Side-chain replacements in a nanobody against an XRE family regulator

A glycine, flanked by two arginines, left a small patch without a side chain on a helix of the target, a DNA-binding XRE family transcriptional regulator from Micrococcales. The binder was a 123-residue nanobody, numbered here sequentially along its chain. All structures and binding effects below were inferred by computation, not observed in experiments.

Target sequence: MTPQDDAPTTRKPALWRELVGEQLRGRRESRDESLRSVAKRAGVSPQYLSEVERGIKEPSSEILAAIGASLDASLLDLTAGVARRLHGDAVAARRGEYRLAA

Starting binder: QVQLVESGGGLAQAGGSLRLSCAASGRIDSNYVMAWFRQPPGKEREFVAAGSWSLGITYYADSVKGRFTISRDNAKNTVYLQMNSLKPEDTAVYYCAANRRYSFKKTEAYDYWGQGTQVTVSS

Structure prediction before any mutation:
Amino acid sequence: MTPQDDAPTTRKPALWRELVGEQLRGRRESRDESLRSVAKRAGVSPQYLSEVERGIKEPSSEILAAIGASLDASLLDLTAGVARRLHGDAVAARRGEYRLAA
Amino acid sequence: QVQLVESGGGLAQAGGSLRLSCAASGRIDSNYVMAWFRQPPGKEREFVAAGSWSLGITYYADSVKGRFTISRDNAKNTVYLQMNSLKPEDTAVYYCAANRRYSFKKTEAYDYWGQGTQVTVSS
Repeated sequence: MTPQDDAPTTRKPALWRELVGEQLRGRRESRDESLRSVAKRAGVSPQYLSEVERGIKEPSSEILAAIGASLDASLLDLTAGVARRLHGDAVAARRGEYRLAA
Repeated sequence: QVQLVESGGGLAQAGGSLRLSCAASGRIDSNYVMAWFRQPPGKEREFVAAGSWSLGITYYADSVKGRFTISRDNAKNTVYLQMNSLKPEDTAVYYCAANRRYSFKKTEAYDYWGQGTQVTVSS
């Protein structure tokens, strides 16, 4: 067994705020838009948006909807994206590429 | 070691079609942005198409929009580029690329690159 290639990586399960933050950051970056521009449209500070994107803050439902709307992302879009991320993690774990910690 | 392997290139007539495949190693999972770039003869490498499975977003260069379609088969860890209505200016070496930074169009953001597959479109 080569330790680098065959050993499964153990991962801590991601929190909801981390997964949704990743979706928001990914959508902002895919549009090549700045934190300042999106934050202005969403009615939050750029610092708050940065913290939400990094999963440090968990936004209220109203704030999440406002940020999503500024990125043309519905709740359905965001939740489907989180589901796709979790599905991808589960597929990779099943192939032995890593293990989720209990 | 090789992480991305392109196939499906070849010779086509103008107006024809080709389908490129890019098989990714398990390290490059469905959470990566996958893209196609091309390098026409004597020109710099240019963006063609990219997609994020986790975001559900695809992106195309204006020159290929409506003619090319990027897709992904997560079970096979493979991304495809369906190229329809081919033109002689589509002649290039096509490269598959992957990154995890949600950058779609910037070459320097991509950490993994395939070796390329030649596509030649004759008039």

The starting binder met the mostly helical site with all three of its binding loops, CDR1, CDR2 and CDR3. Each design was made from the best so far, called the current lead, and compared with it.

1. W53G and G56S were evaluated together, and predicted binding was far weaker than the current lead's. Both CDR2 positions had only grazed the target's Arg84, and the variant had no reliable pose. Losing the large tryptophan ring may have unsettled the loop, but the two replacements could not be separated.

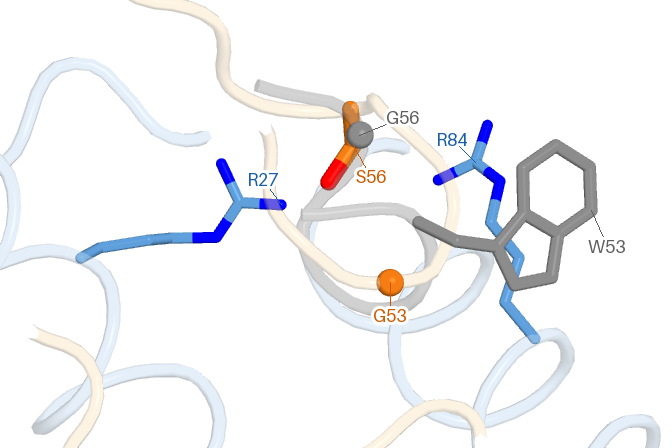
W53G and G56S laid onto the earlier pose near target Arg27 and Arg84, with old side chains gray, new ones orange and target residues blue. Dashes in these pictures mark polar contacts in a single prediction; some don't hold up in repeat predictions, and the text doesn't count them.

2. The L55G and Y102F variant showed greatly reduced predicted binding. Leu55 in CDR2 had rested against the target's Gln23 and Gly26, while Tyr102 in CDR3 had covered Glu22 and Gly26 and hydrogen-bonded to Glu22. The pair removed a nonpolar side chain and a hydroxyl, either of which might have mattered, and no dependable pose remained.

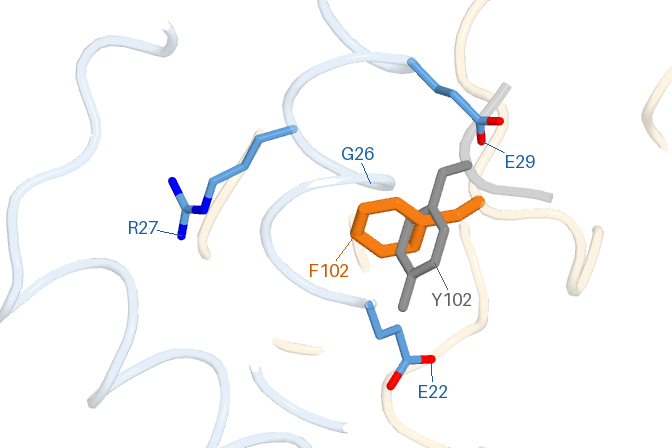
Y102F laid onto the earlier pose near target Glu22 and Gly26.

3. With G56Q and A109G, affinity was estimated to be higher than the current lead's. Gln56 lay against the target's Arg84, which glycine had hardly reached, while position 109 in CDR3 made no steady contact before or after. The binder's Asp29 also gained packing on target Ala92, and its Arg101 a backbone hydrogen bond to Arg25. Both replacements were carried forward, though this design could not divide the credit.

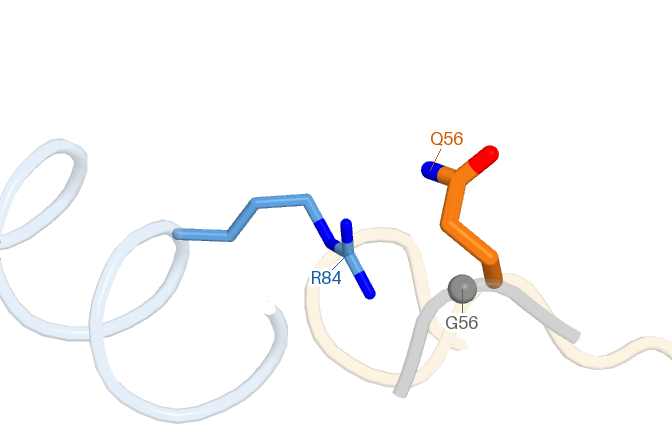
G56Q beside target Arg84.

4. S54T was evaluated, and this binder was predicted to bind more strongly than the current lead. Like serine, threonine at this CDR2 position made a backbone hydrogen bond to the target's Arg84 and packed against Arg84 and Arg85. The unchanged contacts did not explain the gain, although a branched side chain might have steadied the loop. Thr54 was kept.

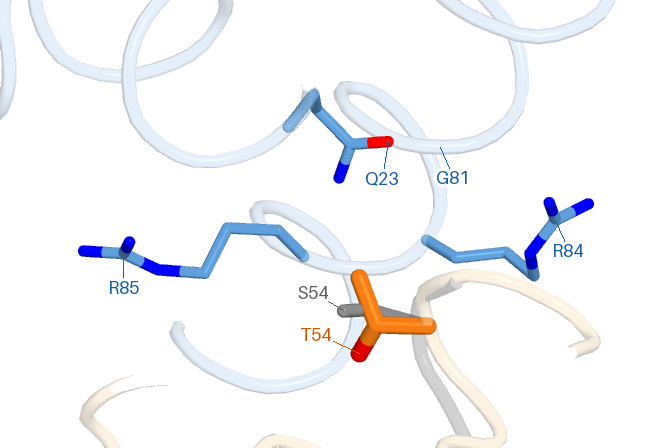
S54T near target Gln23, Arg84 and Arg85.

5. The G26W variant showed sharply reduced predicted binding. The binder's Gly26 in CDR1 had just brushed target Glu97, whereas tryptophan packed on Pro3 and the pose moved. The binder's Arg27 came near the like-charged target Arg95, and its Tyr102 and Phe104 lost their packing on target Gly26 and Glu29. The bulky ring apparently gained a peripheral contact at the expense of central ones.

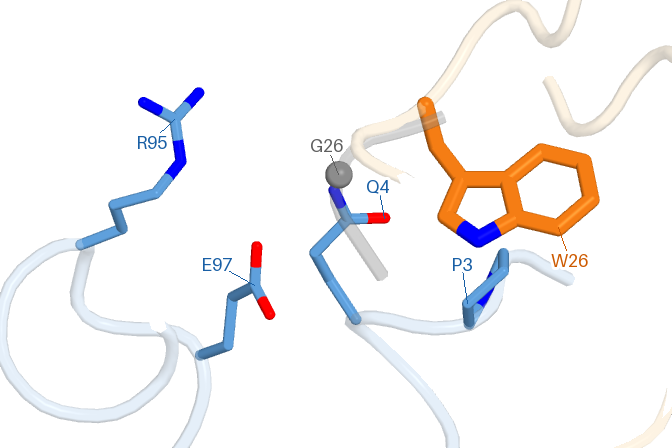
G26W near target Pro3, Arg95 and Glu97.

6. The T54E variant's affinity was estimated to be lower than the current lead's. Glutamate formed a salt bridge with the target's Arg85 and a hydrogen bond to Gln23, but no longer packed on Arg84. The binder's Arg101, Phe104 and Lys105 also lost contacts with target Arg25, Glu29 and Asp32. Matching the nearby charge seemingly did not repay these losses.

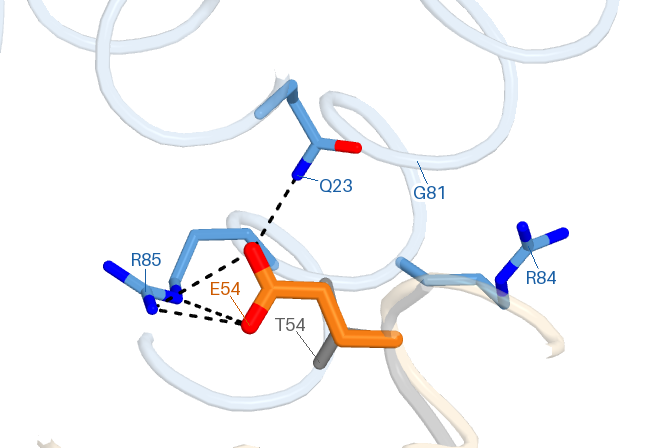
T54E near target Gln23, Arg84 and Arg85.

7. L55H and Y59Q were evaluated together, and modelled binding was much weaker than the current lead's. Leu55 had nestled against the target's Gln23, Gly26 and Arg27, while Tyr59, also in CDR2, had only skimmed Ser30 and Asp32. No convincing pose emerged. A polar ring may have fitted leucine's place poorly, but its effect was not isolated.

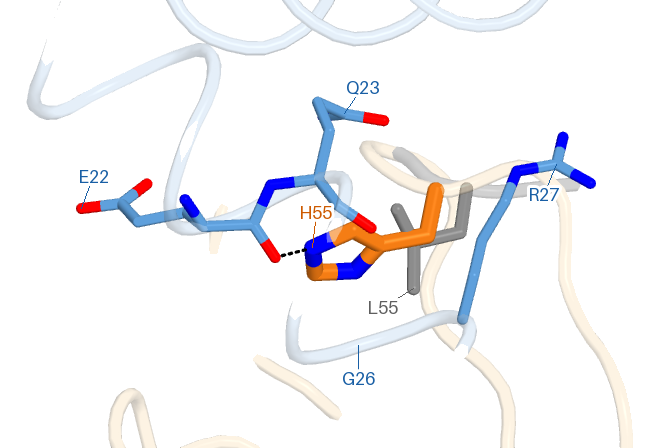
L55H near target Gln23, Gly26 and Arg27.

8. The N31G variant showed reduced predicted binding. Asn31 in CDR1 had hydrogen-bonded to the target's Asp89 and the backbone of Arg85, and packed on Arg85 and Gly88. Glycine scarcely reached Arg85, the pose shifted, and the binder's Ile57 left target Arg27 and Ser30. Asparagine's amide, which both donates and accepts hydrogen bonds, probably helped fix the binder's orientation.

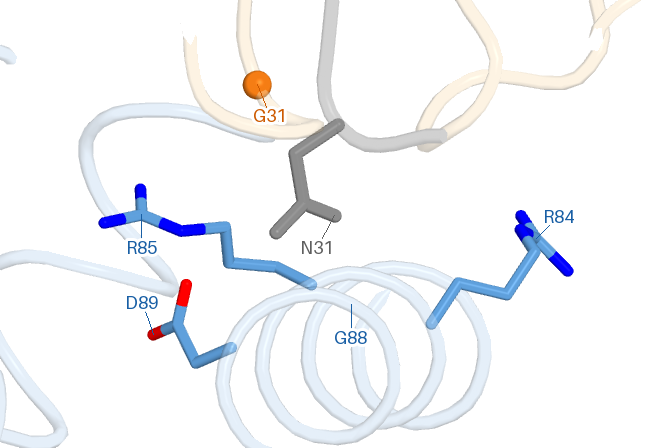
N31G near target Arg85, Gly88 and Asp89.

9. The Y59N variant's affinity was estimated to be higher than the current lead's. Where tyrosine had made only glancing contact, the shorter asparagine hydrogen-bonded to the backbone of target Ser30. The binder's Tyr102 also regained its hydrogen bond to Glu22. These gains apparently outweighed lost contacts, including a salt bridge from binder Lys105 to target Asp32, and Asn59 was carried forward.

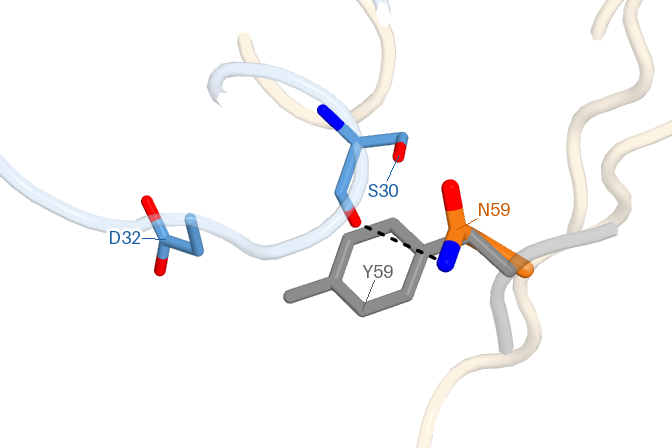
Y59N near target Ser30 and Asp32.

10. I57V and R100K were evaluated together, and this binder was predicted to bind far more weakly than the current lead. Ile57 in CDR2 had packed on the target's Arg27 and Ser30, and Arg100 in CDR3 had sat near the like-charged Arg11 and Arg85. Valine shortened the first side chain, and lysine kept the charge of the second. Both replacements were conservative, yet no reliable pose was found, and neither could be singled out.

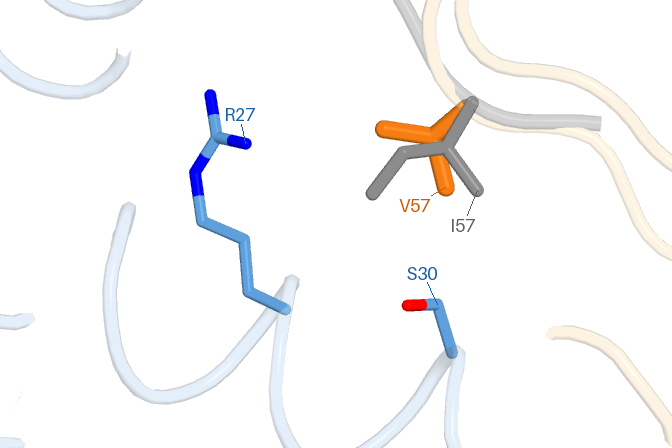
I57V laid onto the earlier pose near target Arg27 and Ser30.

11. The Q56G variant showed reduced predicted binding. Restoring glycine left only a faint touch on the target's Arg84, and binder Asp29 and Leu55 lost their packing on target Ala92 and Arg27. Because Gly109 stayed in place, this reversal supported a contribution from Gln56 itself, probably through its long side chain lying against the arginine.

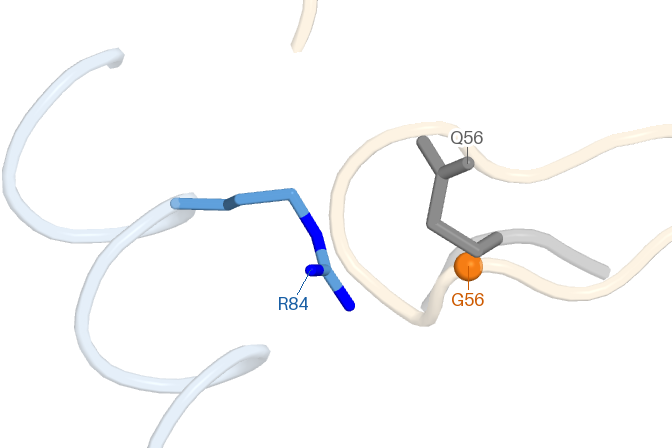
Q56G beside target Arg84.

12. The T54H variant's affinity was estimated to be far below the current lead's. Histidine kept the backbone hydrogen bond to the target's Arg84 and packed on Arg84 and Arg85, but the binder's neighboring Trp53 lost its own backbone bond to Arg84. Together with the glutamate result, this suggested limited room at position 54.

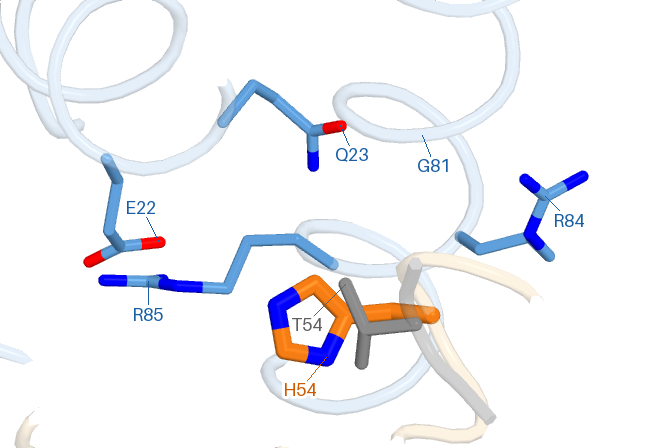
T54H near target Gln23, Arg84 and Arg85.

13. Y112I was evaluated, and this binder was predicted to bind about as strongly as the current lead. Neither side chain at this CDR3 position touched the target steadily. The binder's Arg100 was no longer close to the like-charged target Arg11, without evident benefit, and the lead kept Tyr112.

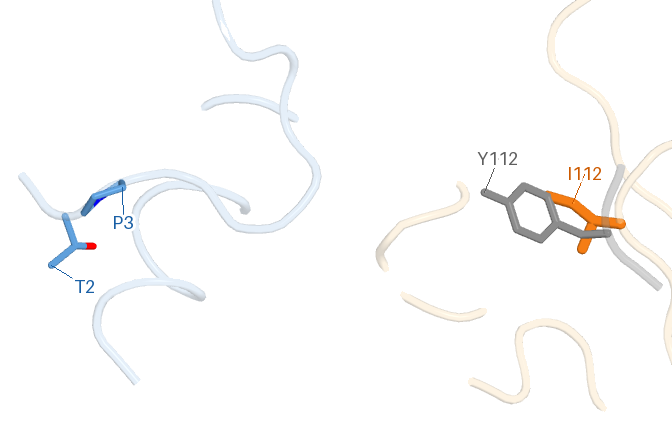
Y112I with target Thr2 and Pro3.

14. The Y112A variant showed greatly reduced predicted binding. Alanine, like tyrosine, had no steady target contact, yet the pose moved and binder Asp29 came off target Ala92. Since isoleucine had been tolerated, a large hydrophobic side chain here may have supported the binder's own loop structure.

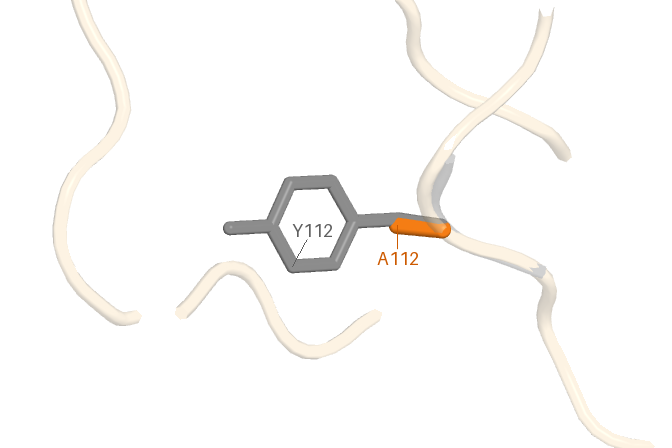
Y112A with the old binder laid onto the new pose and no target residue close enough to draw.

15. The Y102G variant's affinity was estimated to be much lower than the current lead's. Tyrosine's hydrogen bond to the target's Glu22 and its packing on Glu22 and Gly26 gave way to slight contact with Gly26 and Glu29. The ring had probably filled the space over the target's glycine while holding its hydroxyl toward the carboxylate.

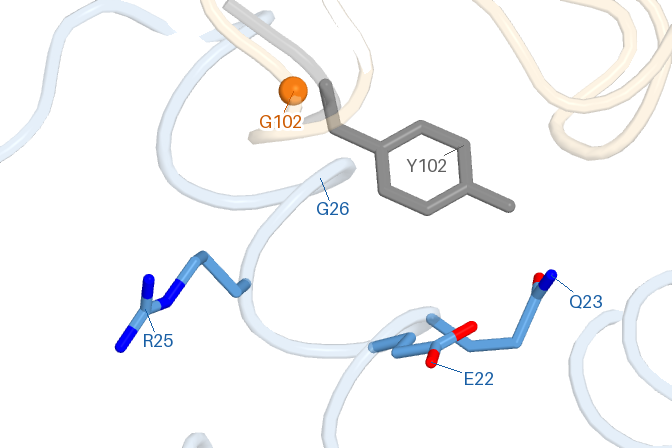
Y102G near target Glu22 and Gly26.

16. L55E was evaluated, and modelled binding was far weaker than the current lead's. Leucine's packing on the target's Gln23, Gly26 and Arg27 disappeared, with no credible pose left. Despite the nearby arginine, this spot appeared to need a nonpolar side chain, perhaps because burying a carboxylate strips away its water.

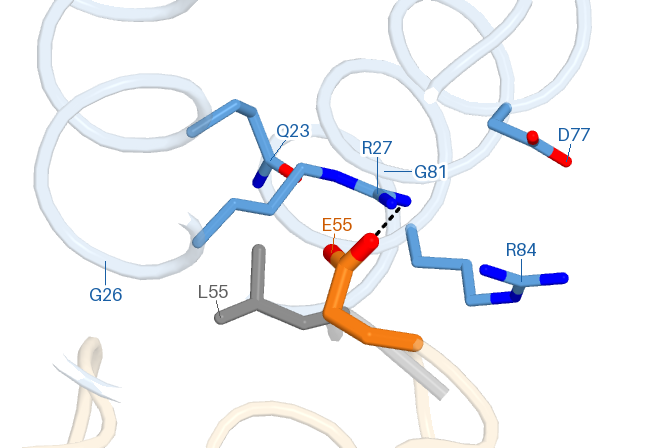
L55E near target Gln23, Gly26 and Arg27.

17. The N59F and F104P variant showed sharply reduced predicted binding. Asn59 had hydrogen-bonded to the backbone of target Ser30, and Phe104 in CDR3 had packed on the same serine. Phenylalanine lacks asparagine's amide, and proline constrains a loop's backbone, so either might have explained why no dependable pose emerged.

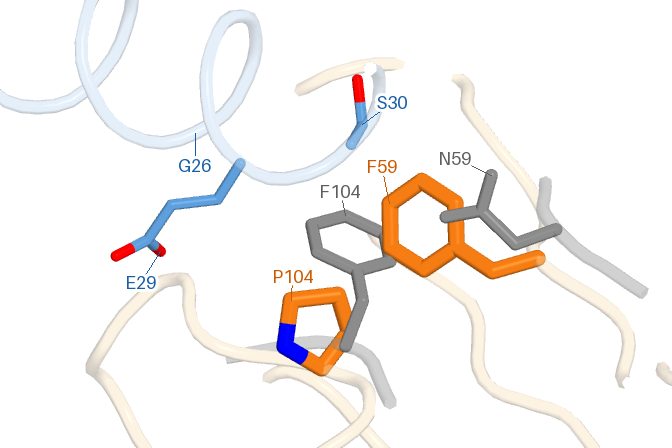
N59F and F104P near target Glu29 and Ser30.

18. The F104I variant's affinity was estimated to be lower than the current lead's. Isoleucine still packed on the target's Ser30 and added Glu29, but binder Tyr102 lost its hydrogen bond to Glu22 and its packing on Gly26. The phenyl ring may therefore have helped position that tyrosine.

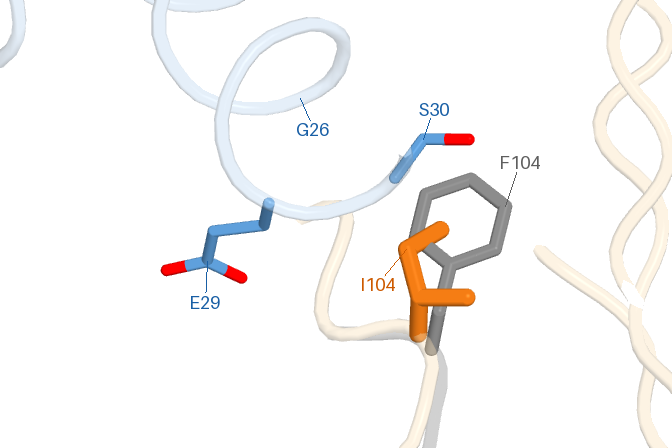
F104I near target Gly26, Glu29 and Ser30.

The best overall was design 9, carrying S54T, G56Q, Y59N and A109G. It was predicted to bind far better than the starting binder, with a confidently modelled interface.

Final binder: QVQLVESGGGLAQAGGSLRLSCAASGRIDSNYVMAWFRQPPGKEREFVAAGSWTLQITNYADSVKGRFTISRDNAKNTVYLQMNSLKPEDTAVYYCAANRRYSFKKTEGYDYWGQGTQVTVSS

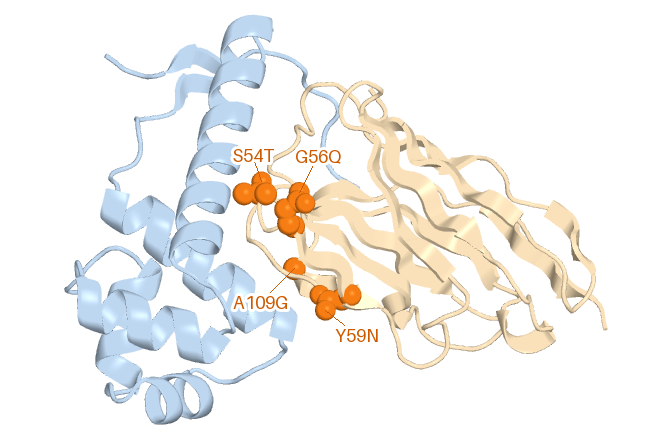
The final complex, with the target pale blue, the binder pale orange and side chains that differ from the start as orange spheres.

Against the target helix running from Glu22 to Ser30, the predictions favored nonpolar Leu55 and aromatic Tyr102 over the target's Gly26, with the tyrosine bonding to Glu22. Beside target Ser30 they favored an aromatic ring at binder position 104 and a short amide at 59. The binder's Ile57 and Trp53 also packed on the target, but were never replaced alone.

Around the target's Arg84, Arg85 and Asp89, the predictions favored a small, branched threonine at binder position 54, glutamine at 56 and hydrogen-bonding asparagine at 31. Away from direct contact, binder position 112 appeared to need hydrophobic bulk. The predictions argued against glutamate at 54 or 55 despite the target's arginines, large rings at 26 or 54, and glycine at 31, 56 or 102.